The target is the Norphogenetic protein from Enterobacterales.

Target sequence: MQEKTFICIASGPSLNASDCRLATASGHPVIVVNSCISLAPDCDHLFAADCSWWDKYHSTLKTRAQCWTVSGRAHLRYGVNLFRPPDNDSFNSGQRAIQLAAHLGAERIILLGYDCSLANGTHWHGEHPDGLKNPDGESIRRWQSEFQRLASSLPSVSIINCSRRTSLTCFPRAAPEEVL

Starting minibinder: MAKIFYAGYSFDSVEEAKRRMKSLDDGDEEFYAIVKFKGKYNLVEIDDGNYFVETDENEEEVKELVELLRKR

The predicted pose of the binder on its target:
């Protein structure tokens, strides 16, 4: 019986090409979020939640990955696969990619590039749901709370945060070399 | 021919359907409709004459629901 491990890659500032190569060489299915596809072009799945992302990038995208969205409009317009999450939370693309992995049957999920910090600007793609400017501390607390709710919704799934740097405390941490 | 996809569930209120809409997209309301059908609210995403319907209803009733929307 093969365990089902998925790797989810988001664009946190600590993400590097070496870790992406470890992920794609591991033999586990790899889900990349948004523009992270440029660092891990050999991924198995590409996920972008918003139709606006697909509007901007679909015409120039060259990938063998299965493409996924939560947006019915992107599905209708570009023919990408549709994942409809079971909740009405305002989760970001990185959080939705974890849900997608679980939906695809993951029993264990390894996270890369889930820094969830504002260091080096705003490369983490979680958008604030109310559109207001956020103090850095409030964004981190919101993300921490959101990830805790996400984890509670997936009690049968083991999640390990292998990001080289991260502000998240709700998941066990390990170096990618320890688990891949 | 218009493509009609459906899955998911209907909502008990307009407010719940709107919250769902915002959870799924960057919120361009022009591409969404909320259709009341058999006492429940169904979120419909529309693009270039194609439809994706979140509803408890079956295929036959989804076609009826979309026809109601087209007549608005």
């Amino acid at each position: 019986m093969q365990e089902k491990t998925f790797i989810c890659i988001a664009s946190g500032p600590s993400l590097n090409a070496s870790d992406c190569r470890l992920a794609t060489a591991s033999g586990h299915p790899v889900i990349v979020v948004n523009s992270c596809i440029s660092l891990a072009p050999d991924c198995d799945h590409l996920f972008a939640a918003d139709c606006s992302w697909w509007d901007k990038y679909h015409s120039t995208l060259k990938t063998r990955a299965q493409c996924w969205t939560v947006s019915g409009r992107a599905h209708l317009r570009y023919g990408v696969n549709l994942f409809r999450p079971p909740d009405n939370d305002s989760f970001n693309s990185g959080q939705r990619a974890i849900q997608l992995a679980a939906h695809l049957g993951a029993e264990r999920i390894i996270l890369l590039g889930y820094d969830c910090s504002l260091a080096n600007g705003t490369h983490w793609h979680g958008e604030h749901p109310d559109g207001l400017k956020n103090p850095d501390g409030e964004s981190i607390r919101r993300w921490q709370s959101e990830f805790q709710r996400l984890a509670s919704s997936l009690p049968s799934v083991s999640i390990i945060n292998c990001s080289r740097r991260t502000s998240l405390t709700c998941f066990p941490r390990a170096a990618p070399e320890e688990v891949l | 021919m218009a493509k009609i996809f459906y899955a998911g569930y209907s909502f008990d209120s307009v407010e719940e359907a709107k919250r769902r809409m915002k959870s799924l997209d960057d919120g361009d309301e022009e591409f969404y409709a909320i259709v009341k059908f058999k006492g429940k609210y169904n979120l419909v995403e529309i693009d270039d004459g194609n439809y994706f319907v979140e509803t408890d209803e079956n295929e036959e009733e989804v076609k009826e629901l979309v026809e109601l929307l087209r007549k608005r």

All structures and effects described here are computed by a prediction model rather than measured, and real binding may differ.

The first candidate carries R20E+L24E in the binder's first helix and F52Y in its fourth strand. The old residues have no assignable partners, because the starting design has no reliable placement on the target. The candidate ranks worse. Its placement is just as uncertain, so contacts cannot explain the difference, and the start remains the working design.

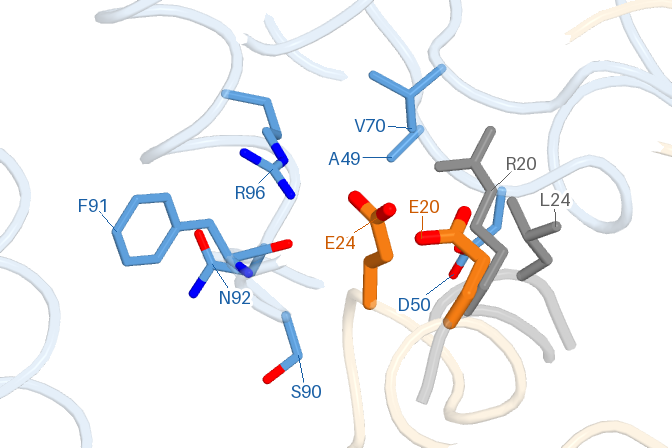
R20E and L24E near target D50, V70 and R96, with old side chains in gray, new ones in orange and target residues in blue. Each close-up shows one of several predicted models, with close polar atoms joined by dashes; the text goes by what most predictions agree on, which may be fewer bonds.

Y51R replaces an aromatic residue of the fourth strand, again without known partners, with a flexible cation. Predicted affinity falls. The binder still finds no definite position, which leaves the cause open, and Y51 is kept.

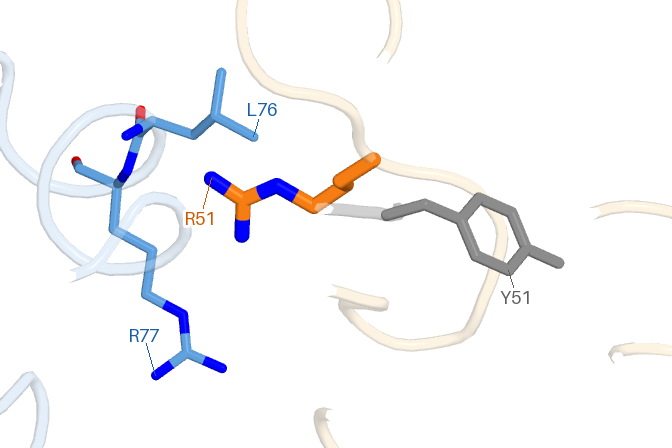
Y51R with target L76 and R77.

A7G removes a methyl group from the first strand of the still unplaced binder. The modelled interaction gets much stronger, and this becomes the working design. The binder now has a defined position, yet G7 makes no consistent contact with the target. The benefit is probably indirect: glycine takes up less room and allows more backbone conformations, which may help neighboring residues settle against the surface.

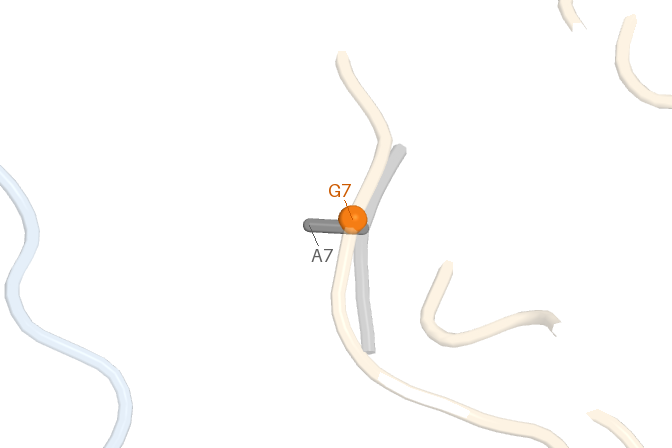
A7G, with no target residue near enough to be drawn.

In the first strand, F5T exchanges a ring that rests against target L76 for a small polar side chain. The mutation is predicted to destabilize the complex severely. The binder loses its defined position, suggesting that with these neighbors it depends on the hydrophobic contact between ring and leucine. The mutation is set aside.

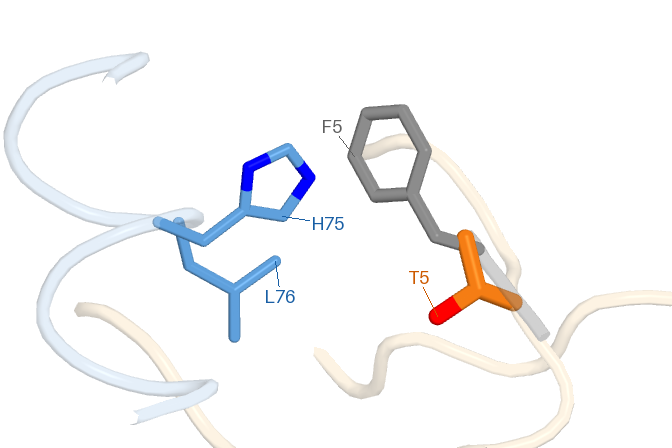
F5T beside target H75 and L76.

The next candidate combines F5T+F31Y+F52A. In the working design, F5 lies against target L76, the loop residue F31 against R73, and F52 against L82 and R84. Predicted affinity rises, and all three mutations are carried forward.

T5 now touches target H75 and hydrogen-bonds to it, Y31 keeps the contact with R73, and A52 sits against G72 and L76. Elsewhere, binder E45 meets target R73 and bonds to its backbone, while binder N50 reaches L76. Binder R20 leaves the like-charged target R84, and binder L24 gives up V70 and R84. The interface appears to have shifted, with other residues covering the leucine that F5 once touched. This could explain why threonine is now acceptable, although no single mutation can be given the credit.

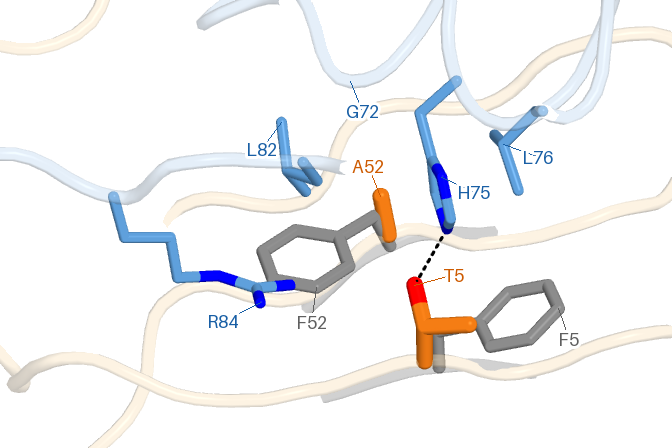
F5T and F52A among target G72, H75, L76, L82 and R84.

Y6P alters a first-strand tyrosine that only grazes target R84. It is predicted to be highly damaging. No reliable placement survives, a larger effect than so light a contact would suggest. Proline lacks the amide hydrogen used in strand pairing, but loss of the aromatic ring could matter as well. Y6 stays.

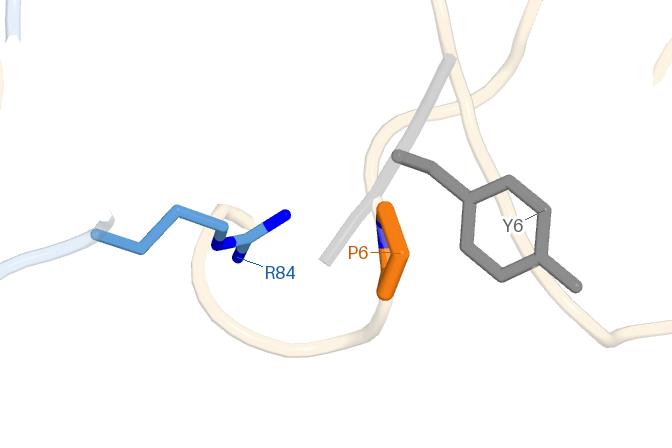
Y6P next to target R84.

Y6I replaces the same tyrosine, at the edge of target R84, with a residue well suited to strands. This candidate ranks far worse and is also dropped. The complex is again undefined, so proline's unusual backbone cannot be the common cause. Both results point to the tyrosine side chain itself, which may support the binder's fold or orient its binding face.

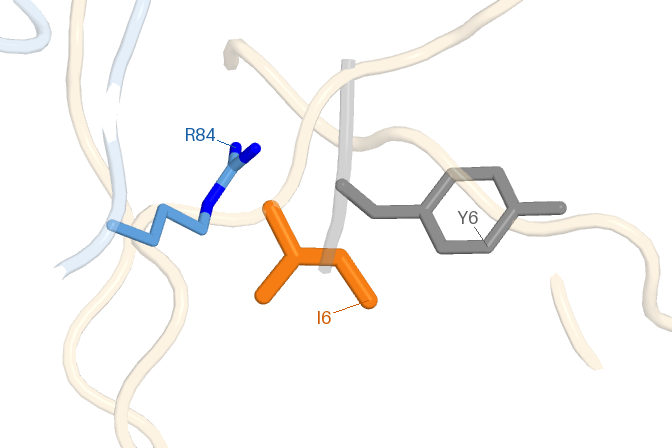
Y6I next to target R84.

F11Y+R20E+L24F changes a loop and the first helix. Binder F11 brushes target N88 and L24 leans on P85, while R20 lies along P85 and N88 and hydrogen-bonds to the backbone of P85 and D87. The modelled interaction gets much weaker, and the working design stands. The new residues have no dependable partners. Charge reversal at position 20 is a plausible cause, since glutamate cannot donate hydrogen bonds to backbone carbonyls, but the other mutations may contribute.

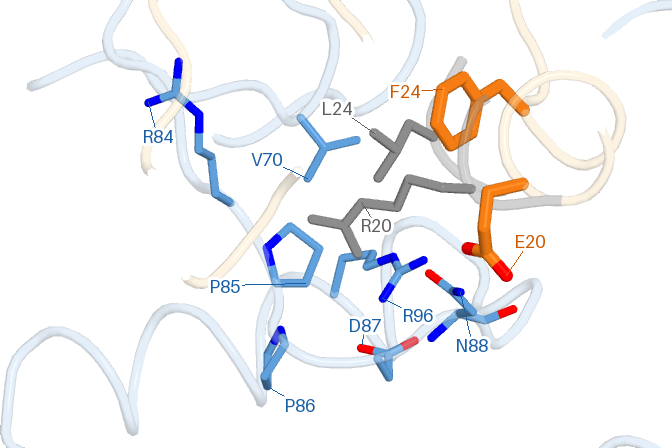
R20E and L24F beside target V70 and the loop from R84 to N88.

D26Q+E45A+A52V follows. The binder's loop residue D26 hydrogen-bonds to target S52 and touches the like-charged D50. E45, in the third strand, lies against G72 and R73 and bonds to their backbone, and A52 touches G72 and L76. Together the mutations are predicted to destabilize the complex greatly, and none is retained. With no settled placement to inspect, lost hydrogen bonds at position 45 and crowding at position 52 are both possible causes. Any relief from removing the charge beside D50 is not enough to compensate.

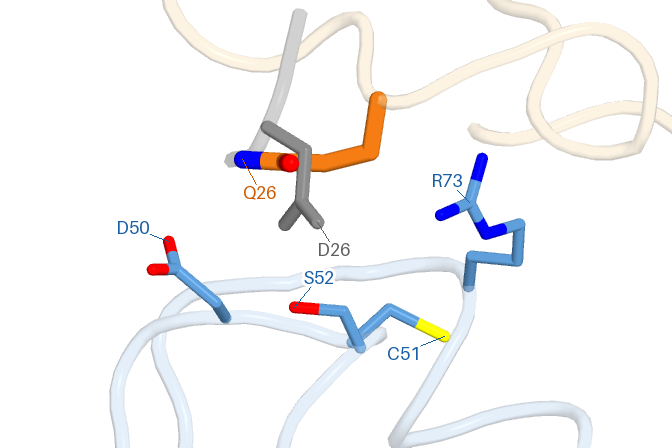
D26Q near target D50, C51, S52 and R73.

A52V alone enlarges the side chain that faces target G72 and L76. Predicted affinity falls sharply, so alanine stays. The binder can no longer be placed reliably, showing that this mutation would suffice for the previous loss. Target G72 has no side chain and permits a close approach, which a branched valine probably obstructs. The larger F52 was accommodated earlier, but it had different partners, so the size limit seems specific to the present arrangement.

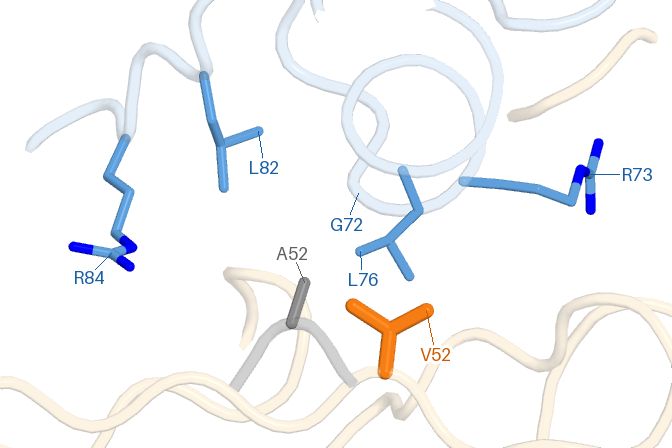
A52V among target G72, R73, L76, L82 and R84.

In K3Y+D28E+E45R, two of the old residues are peripheral: binder K3 skims target H75 and L76, and D28 skims R73. E45 has its backbone-directed hydrogen bonds to G72 and R73. The candidate ranks far worse and is discarded. It has no well-defined interface. An arginine at position 45 would bring positive charge beside target R73 and give up a good hydrogen-bond acceptor, though its effect is not isolated here.

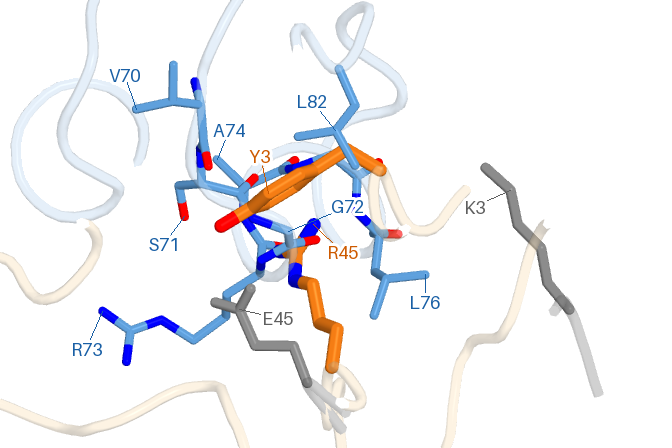
K3Y and E45R near target G72, R73, H75 and L76.

D25R reverses a charge in the loop after the first helix. Binder D25 forms a salt bridge with target R73, touches and hydrogen-bonds to S71, and bonds to the backbone of C51, all while lying near the like-charged D50. The modelled interaction gets weaker, and aspartate is kept. The complex remains defined, and binder G7 gains a backbone hydrogen bond to target R84, but R25 makes only glancing contact with D50, S90 and F91. The aspartate's polar network appears to be worth more than removing the repulsion from D50.

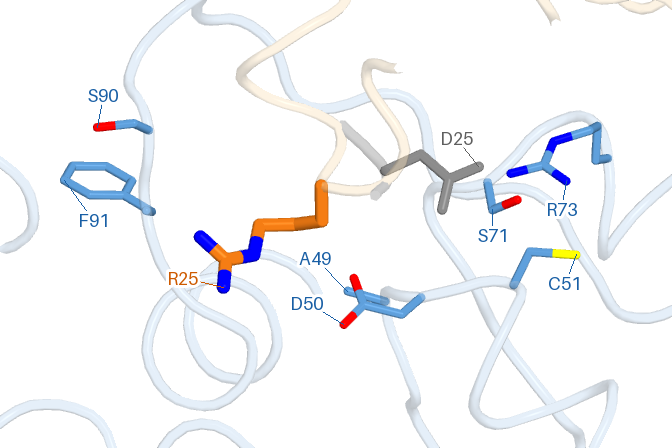
D25R among target D50, C51, S71, R73, S90 and F91.

E57L makes a binder loop residue hydrophobic at a position with no lasting target contact. The change is predicted to be advantageous and joins the working design. Leucine makes no lasting contact either, so direct interactions do not explain the gain. An effect on the binder's own packing or charge is possible.

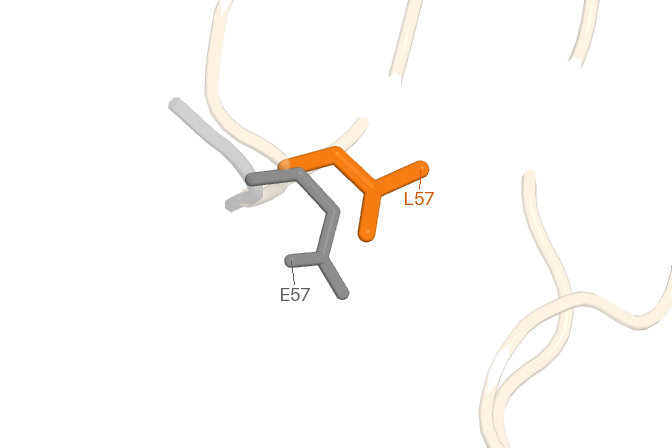
E57L, with no target residue within drawing distance.

The combination K3I+D26Y+E45S replaces three charged residues. Binder K3 just reaches target L76. D26, still against D50, now forms a salt bridge with R73, as does E45, which retains its bonds to the backbone of G72 and R73. Predicted affinity drops steeply, and the mutations are rejected. The binder's position becomes uncertain, plausibly because the acidic surroundings of R73 are depleted, although the individual effects cannot be separated.

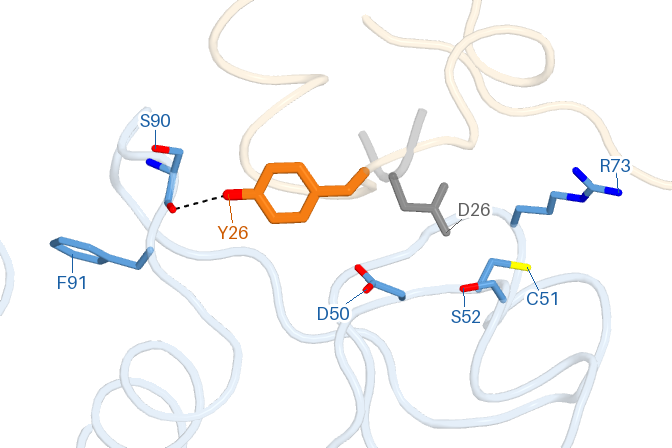
D26Y near target D50, S52, R73, S90 and F91.

R20Q substitutes a shorter, neutral residue for the helix arginine that touches target N88 and hydrogen-bonds to the backbone of P85 and D87. The mutation is predicted to be very damaging, and R20 is retained. Once again no reliable placement remains. Glutamine can donate hydrogen bonds, so the loss suggests that this loop needs arginine's reach, charge or broad guanidinium group. That reading also fits the earlier loss with F11Y+R20E+L24F.

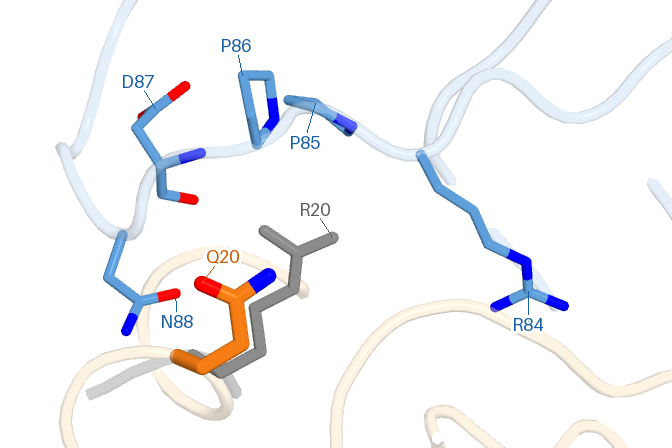
R20Q beside target P85, P86, D87 and N88.

The best design overall carries F5T+A7G+F31Y+F52A+E57L. It ranks far better than the start and has a confidently predicted interface.

Final sequence: MAKITYGGYSFDSVEEAKRRMKSLDDGDEEYYAIVKFKGKYNLVEIDDGNYAVETDLNEEEVKELVELLRKR

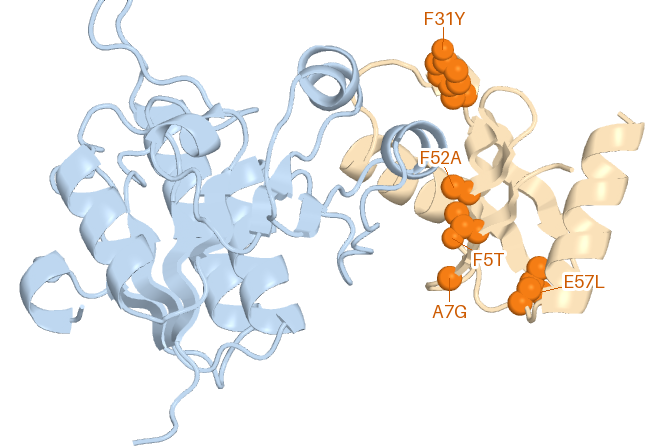
The final complex, with the target in pale blue, the binder in pale orange and the side chains that differ from the start as orange spheres.

The predictions favor a binder that meets the target's arginines with acidic side chains. Target R73 pairs with binder D26, D28 and E45 and is flanked by Y31, while R77 pairs with D47 and R84 with E54. E45 also bonds to the backbone of G72 and R73, and every candidate replacing it fares much worse, though always alongside other mutations. Aspartate is preferred to arginine at position 25, even though its contacts do not persist in the final model.

Against the target helix bearing G72, H75 and L76, the models favor the compact set of T5, N50 and A52, with threonine acceptable only in combination with its accompanying mutations. The target loop from R84 to N88 calls for hydrogen bonds, from the backbone of V53, from Y9 and notably from R20. Binder R19 and S23 also rest on N88, and L24 supplies a hydrophobic contact with V70.

Residues with little or no target contact matter too, with Y6, G7 and L57 each preferred to the alternatives tried. The predictions argue against valine at position 52, against giving up R20 or Y6, and against stripping negative charge from around target R73.